Client: Which surface of the target does my nanobody cover? The target is a Crp/Fnr family transcriptional regulator from Clostridium perfringens, possibly just one domain of it.

Target sequence: MKELYNLKQVLSHLEIYPNDKFERVNDEDFIIFRGHFGEIMYKIKGSKFARQLPYFNYTQDLFTKCE

Starting nanobody: QVQLVESGGGLVQAGGSLKVSCAASGRTISASNLAWFRQAPGKEREFVSGIDWEDLEHYADSVKGRFTISRDNTKNTVSLQMDSLKPEDTAVYYCAAKYYERIGPRLYRPIIYWGQGTQVTVSS

A model of the two together, with the target as the first chain:
């Protein structure tokens, strides 16, 4: 059973556990992670690049922590 | 010891293009995480773009689609191609390289080296 995180919980978690990653519920290819210089990023699986997460677009989303 | 030297800054008109480069010495960049930051007068230094050791490219939202980061491990350089430049891109651009240094058995610490910066000025 996977624990559900809202965006605020994801961000708080990544401050403590910076190497963890999160996938968007119902969109498992959408991955949130903390960049090597502290920026909160997202990427789509298979993409060669990631972008900074535009927080206001995802305030209503849920995420699960990647194992 | 690692030294980073930026080059390629200058004055360019809005809509123009410019390429800045960062040459590293002392260590290879193949195992490092690299980034460009910028700082405009009166503002805090902000992330622009990065490229990790697996060649995943990272971009700030404000520069997506306009800037392209690249790494040349043979020349030990990281570059930032900046297209469609706007006056708000005016800043000193800094190269950063992040390494992990062994400090004991199975213990590593991150160390970040910074360049001196190169000025990019975009006139309207």
């Amino acid at each position: 059973m996977k624990e559900l995180y809202n965006l605020k919980q994801v961000l708080s978690h990544l401050e403590i556990y910076p190497n963890d990653k999160f996938e968007r519920v119902n969109d498992e290819d959408f991955i949130i992670f903390r960049g090597h210089f502290g920026e909160i990023m997202y990427k789509i699986k298979g993409s060669k690049f990631a972008r900074q997460l535009p927080y206001f677009n995802y305030t209503q989303d849920l995420f699960t922590k990647c194992e | 010891q690692v030294q980073l030297v930026e080059s390629g800054g200058g004055l360019v008109q809005a809509g123009g293009s410019l390429k800045v480069s960062c040459a590293a010495s002392g260590r290879t960049i193949s195992a490092s995480n690299l980034a460009w930051f910028r700082q405009a007068p009166g503002k805090e230094r902000e992330f622009v773009s990065g490229i990790d050791w697996e060649d995943l490219e990272h971009y700030a939202d404000s520069v997506k689609g306009r800037f392209t980061i690249s790494r040349d491990n043979t020349k030990n350089t990281v570059s930032l191609q900046m297209d469609s430049l706007k006056p708000e891109d005016t800043a000193v651009y800094y190269c950063a390289a992040k390494y992990y240094e062994r400090i004991g058995p199975r213990l590593y610490r991150p160390i970040i080296y910074w360049g001196q910066g190169t000025q990019v000025t975009v006139s309207s």

Consultant: It covers a patch of strands and adjoining loops. The target's loop residues H36 and F37 meet the binder's CDR1 and CDR3, with framework also touching target F37. Binder CDR2 runs alongside target K48 to Q52, pairing backbone to backbone, and reaches target F33 and M41. Numbering is sequential along each chain, with no antibody scheme. Every structure and binding effect here is computed, not measured.

Client: For the first step, is the binder edit E101D bad news for binding?

Consultant: No, the prediction is neutral. This CDR3 position has no steady contact with the target as either glutamate or aspartate, so shortening the acid probably disturbs little. The starting design remains the current lead.

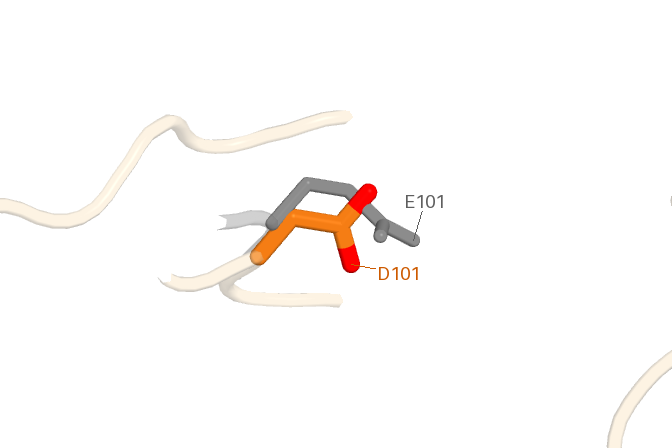
E101D, with no target residue near enough to draw; in close-ups the old side chain is gray, the new one orange and target residues blue. Here and below, any dashes link polar atoms that lie close in one sampled model; the description keeps to bonds found in a majority of the models.

Client: Should I expect N33A to boost binding?

Consultant: No, expect a decline. Binder N33, in CDR1, lies against target H36 and hydrogen-bonds to it. Alanine's side chain cannot make that bond, and the variant has no reliable pose. This particular design may depend on that polar link, so the edit is dropped.

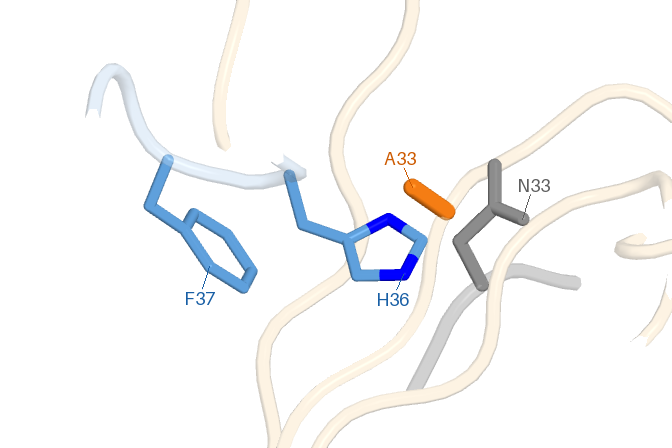
N33A beside target H36 and F37.

Client: Does H58I enhance binding to the target?

Consultant: No, it reduces predicted binding. Binder H58, in CDR2, rests its ring on target F33 and M41, while the isoleucine variant cannot be placed with confidence. Isoleucine is hydrophobic like those partners, but its branched shape may be a poor substitute for a flat ring. H58 stays.

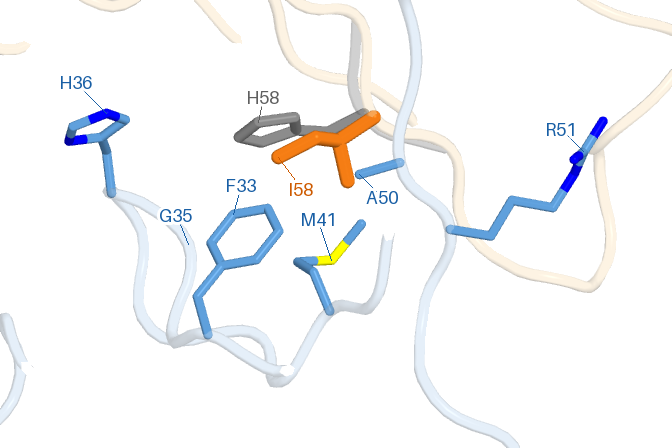
H58I laid onto the earlier design's pose, near target F33, H36, M41 and A50.

Client: After K98V, does binding go down?

Consultant: Yes, in the prediction it does. Binder K98, in CDR3, lies along target F37 and hydrogen-bonds to the backbone of target H36. With valine, the binding pose is uncertain. A short, branched side chain plausibly cannot span both residues, and the current lead keeps its lysine.

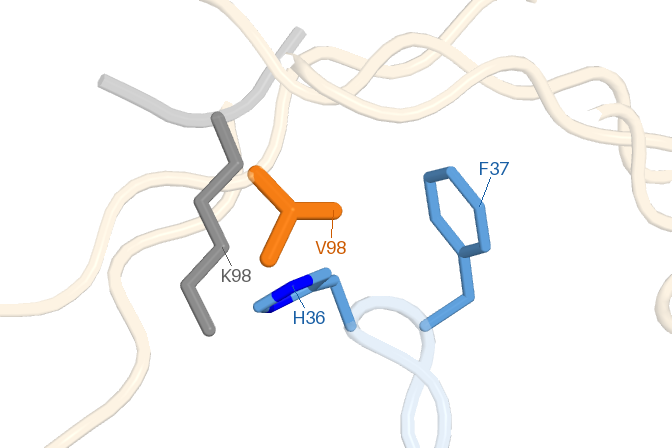
K98V beside target H36 and F37.

Client: Is L34S bad news for binding?

Consultant: Yes, predicted binding suffers, so the edit is dropped. Binder L34, in CDR1, only grazes target F37, yet serine leaves no dependable pose. So faint a contact does not explain the result. The leucine may support the binder's own structure.

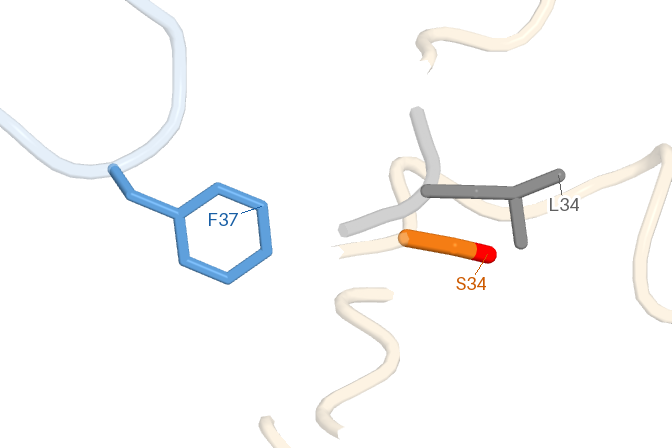
L34S near target F37.

Client: Should I expect a boost from E57W?

Consultant: No, a decline is predicted, and E57 stays. This CDR2 residue touches target F49, and its backbone hydrogen-bonds to the backbones of target K48 and A50. The tryptophan variant finds no convincing placement. Those bonds need no particular side chain in principle, but a bulky ring might keep the strands from aligning.

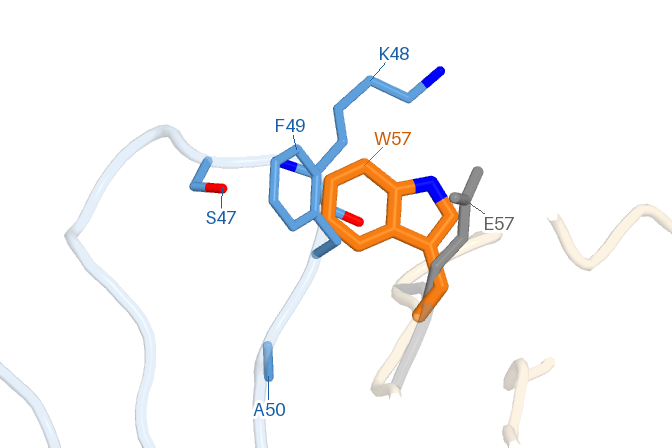
E57W laid onto the earlier design's pose, beside target S47, K48, F49 and A50.

Client: Does the L34I variant enhance binding?

Consultant: No, modelled binding falls. Leucine's glancing contact with target F37 again gives way to an uncertain pose. Since isoleucine preserves size and hydrophobicity, I infer that leucine's exact shape matters, perhaps for holding CDR1 in place. The current lead is still the starting design.

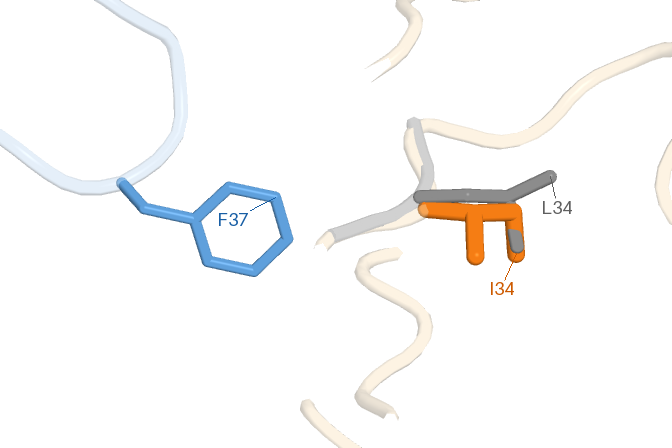
L34I laid onto the earlier design's pose, near target F37.

Client: With H58F, does binding go down?

Consultant: No, it is predicted to go up. Phenylalanine keeps histidine's contacts with target F33 and M41 and adds target H36 and A50. Binder D52 also gains a hydrogen bond to target H36. Taken with the isoleucine result, this suggests that the site prefers a flat ring, and that a larger, less polar one fills it better. This variant becomes the current lead.

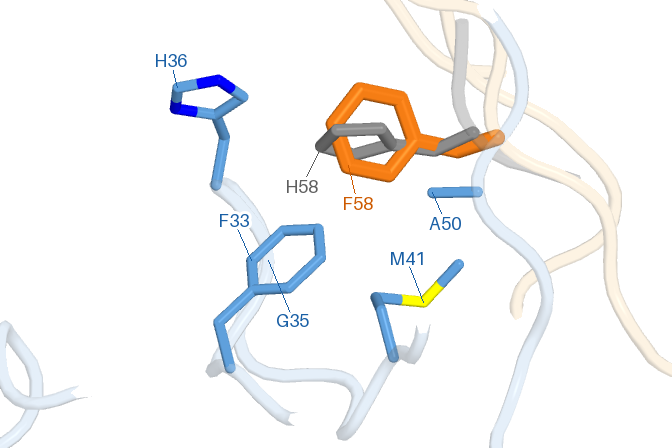
H58F among target F33, G35, H36, M41 and A50.

Client: On that design, is L107I bad news for binding?

Consultant: No, predicted binding is about the same. Neither leucine nor isoleucine at this CDR3 position makes lasting contact with the target, so the change of shape has little to act on. The edit is not carried forward.

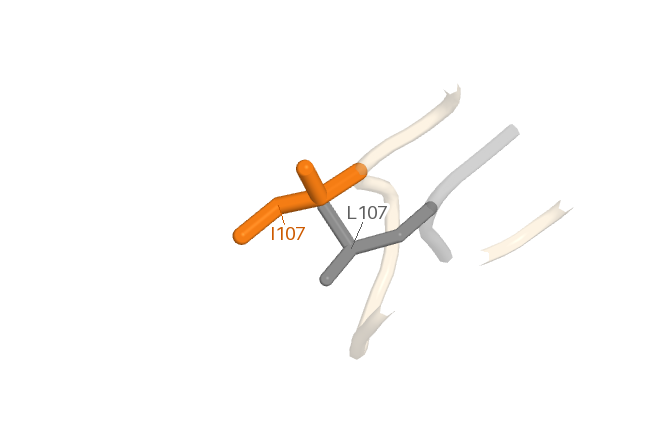
L107I, with no target residue near enough to draw.

Client: Should I expect L56Y to boost binding?

Consultant: No, expect a steep decline. In the current lead, binder L56 in CDR2 sits against target K48 and F49. Tyrosine keeps only K48. Its longer, rigid ring probably cannot settle where leucine does, right next to the paired backbones. L56 stays.

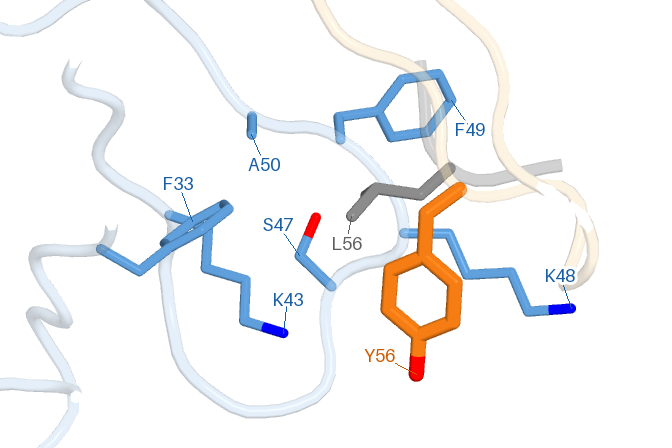
L56Y near target K43, S47, K48 and F49.

Client: Does D52L enhance binding?

Consultant: No, it sharply reduces predicted binding and is dropped. Binder D52, in CDR2, touches target H36 and hydrogen-bonds to it. Leucine branches similarly but has no side-chain atoms for that bond, and no reliable pose emerges. The histidine seems to need a polar partner here.

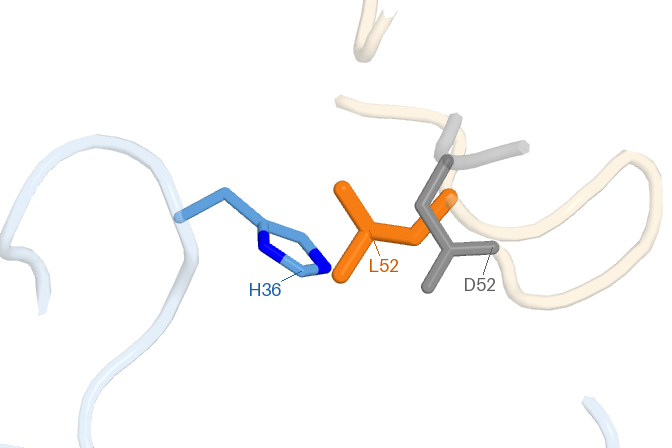
D52L laid onto the earlier design's pose, beside target H36.

Client: If N33A is made on the current lead, does binding go down?

Consultant: No, this time the prediction goes up. Binder position 33 gives up its hydrogen bond to target H36, but alanine still touches that residue and now meets target F37 too. Binder W53 also comes against target H36.

The only sequence difference from the earlier attempt is H58F. Plausibly, with binder D52 now bonding to the histidine, the asparagine is dispensable and a smaller residue allows a closer fit. The current lead now carries both H58F and N33A.

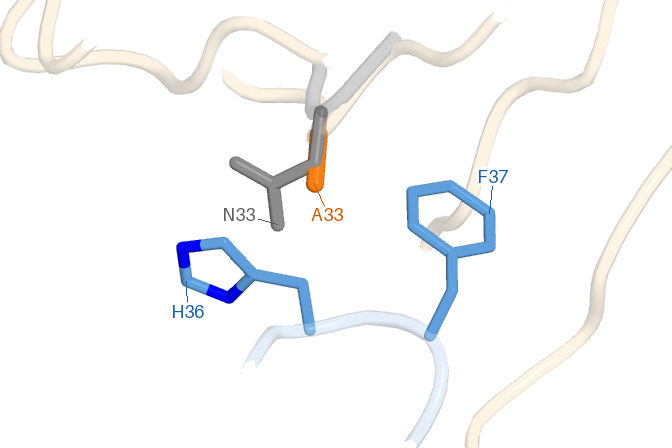
N33A in the H58F design, beside target H36 and F37.

Client: Is K98L bad news for binding?

Consultant: No, the computed effect is neutral. Leucine loses lysine's hydrogen bond to the target H36 backbone but packs against both H36 and F37, while binder A33 loses touch with target F37. The bond therefore looks replaceable if the side chain still reaches both residues. With no gain, K98 stays.

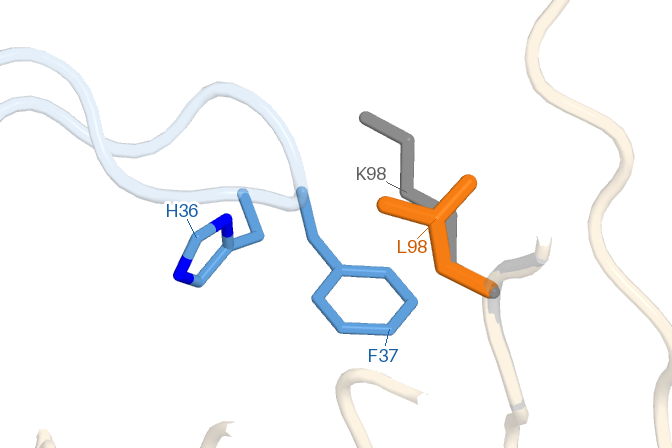
K98L beside target H36 and F37.

Client: Should I expect a boost from R109I?

Consultant: No, expect essentially no change. This CDR3 position forms no stable contact with the target before or after the edit, which probably explains why even removing a charge matters so little. The current lead is unchanged.

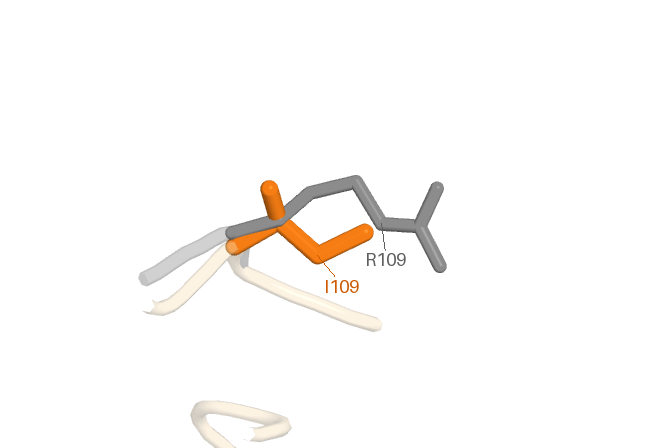
R109I, with no target residue near enough to draw.

Client: Does K98V enhance binding when made on the current lead?

Consultant: No, it reduces predicted binding here too. Valine touches target F37 but loses the link to H36, and binder A33 slips off target F37. Binder Y59 gains contact with target F49 and binder Y100 hydrogen-bonds to target H36, apparently without making up the loss. Since leucine is tolerated, valine's shorter reach is a likelier cause than the missing charge. The edit is dropped.

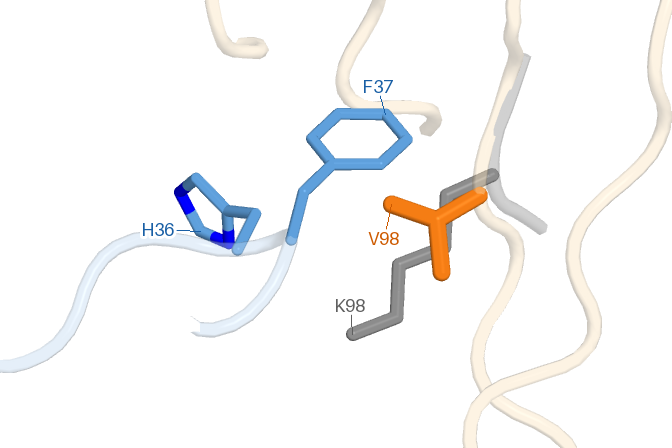
K98V in the H58F and N33A design, beside target H36 and F37.

Client: After A35V, does binding go down?

Consultant: Yes, it is predicted to fall a long way. Binder A35, in CDR1, lies against target F37, as do binder F37, A96, K98 and I112. The valine variant has no trustworthy pose. Two extra methyl groups probably crowd the pocket that receives the target's ring, so A35 stays.

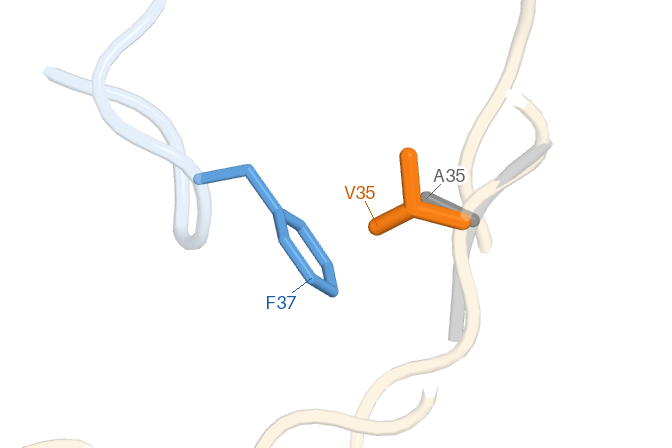
A35V laid onto the earlier design's pose, beside target F37.

Client: Is D55L bad news for binding?

Consultant: No, predicted binding holds about level. This CDR2 position only brushes target K48, whether as aspartate or leucine, so the acid seems to gain little from the nearby positive charge. Binder A33 loses its contact with target F37, at no evident cost. The edit is not kept.

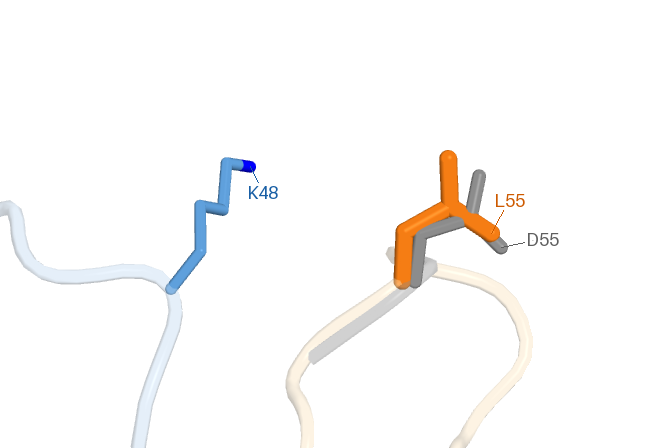
D55L near target K48.

Client: Should I expect A33V to boost binding?

Consultant: No, expect a decline. Valine touches target H36 and F37 just as alanine does, but binder A96 loses target F37 and binder F47 loses target Q52. The added bulk may nudge the binder out of its close fit. A33 stays.

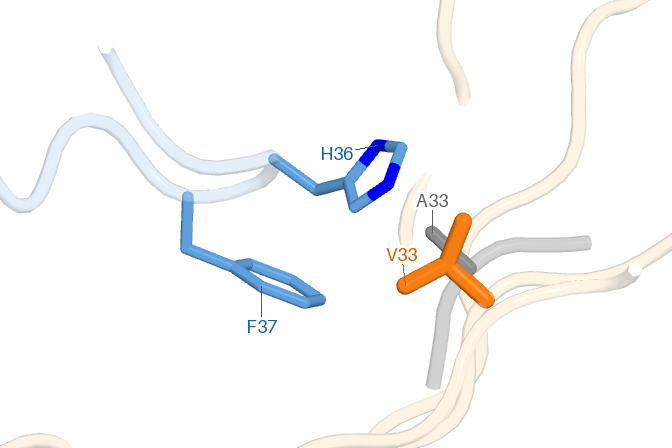
A33V beside target H36 and F37.

Client: Which design comes out best overall?

Consultant: The one carrying H58F and N33A. Its predicted binding is far better than the starting design's, although the modelled interface is only moderately confident.

Final nanobody: QVQLVESGGGLVQAGGSLKVSCAASGRTISASALAWFRQAPGKEREFVSGIDWEDLEFYADSVKGRFTISRDNTKNTVSLQMDSLKPEDTAVYYCAAKYYERIGPRLYRPIIYWGQGTQVTVSS

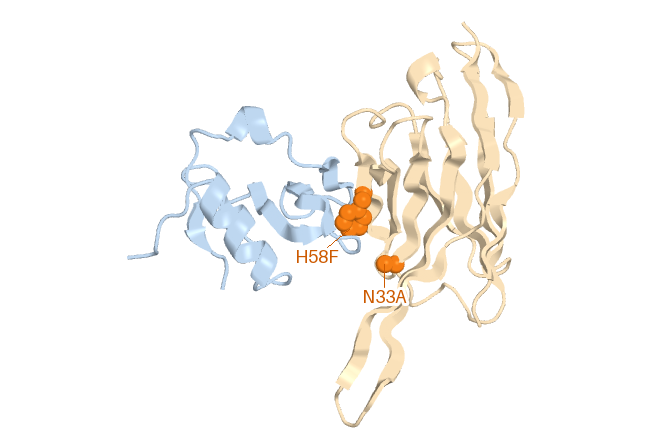
The whole final complex, with the target pale blue, the binder pale orange and the side chains that differ from the start as orange spheres.

Client: What does this target want from a binder?

Consultant: The predictions favor a close fit around target H36 and F37. The target's F37 ring sits among binder A33, A35, F37, A96, K98 and I112, with alanine preferred over valine at both 33 and 35. Target H36 favors a polar partner, supplied by binder D52, and alanine at 33 helps only once F58 is present. Binder position 98 appears to need enough length to reach both target residues, as lysine or leucine has.

On the strands, the predictions favor phenylalanine at binder 58, against target F33, M41 and A50, and leucine at 56, against target K48 and F49. Binder E57 and Y59 pair their backbones with target K48, A50 and Q52. Binder D61 also forms a salt bridge with target R51, though no step tests its value.

They argue against bulky rings at binder 56 and 57, isoleucine at 58, leucine at 52, valine at 98, and serine or isoleucine in place of L34. The edits at binder 55, 101, 107 and 109, which have little or no contact with the target, offer no predicted gain.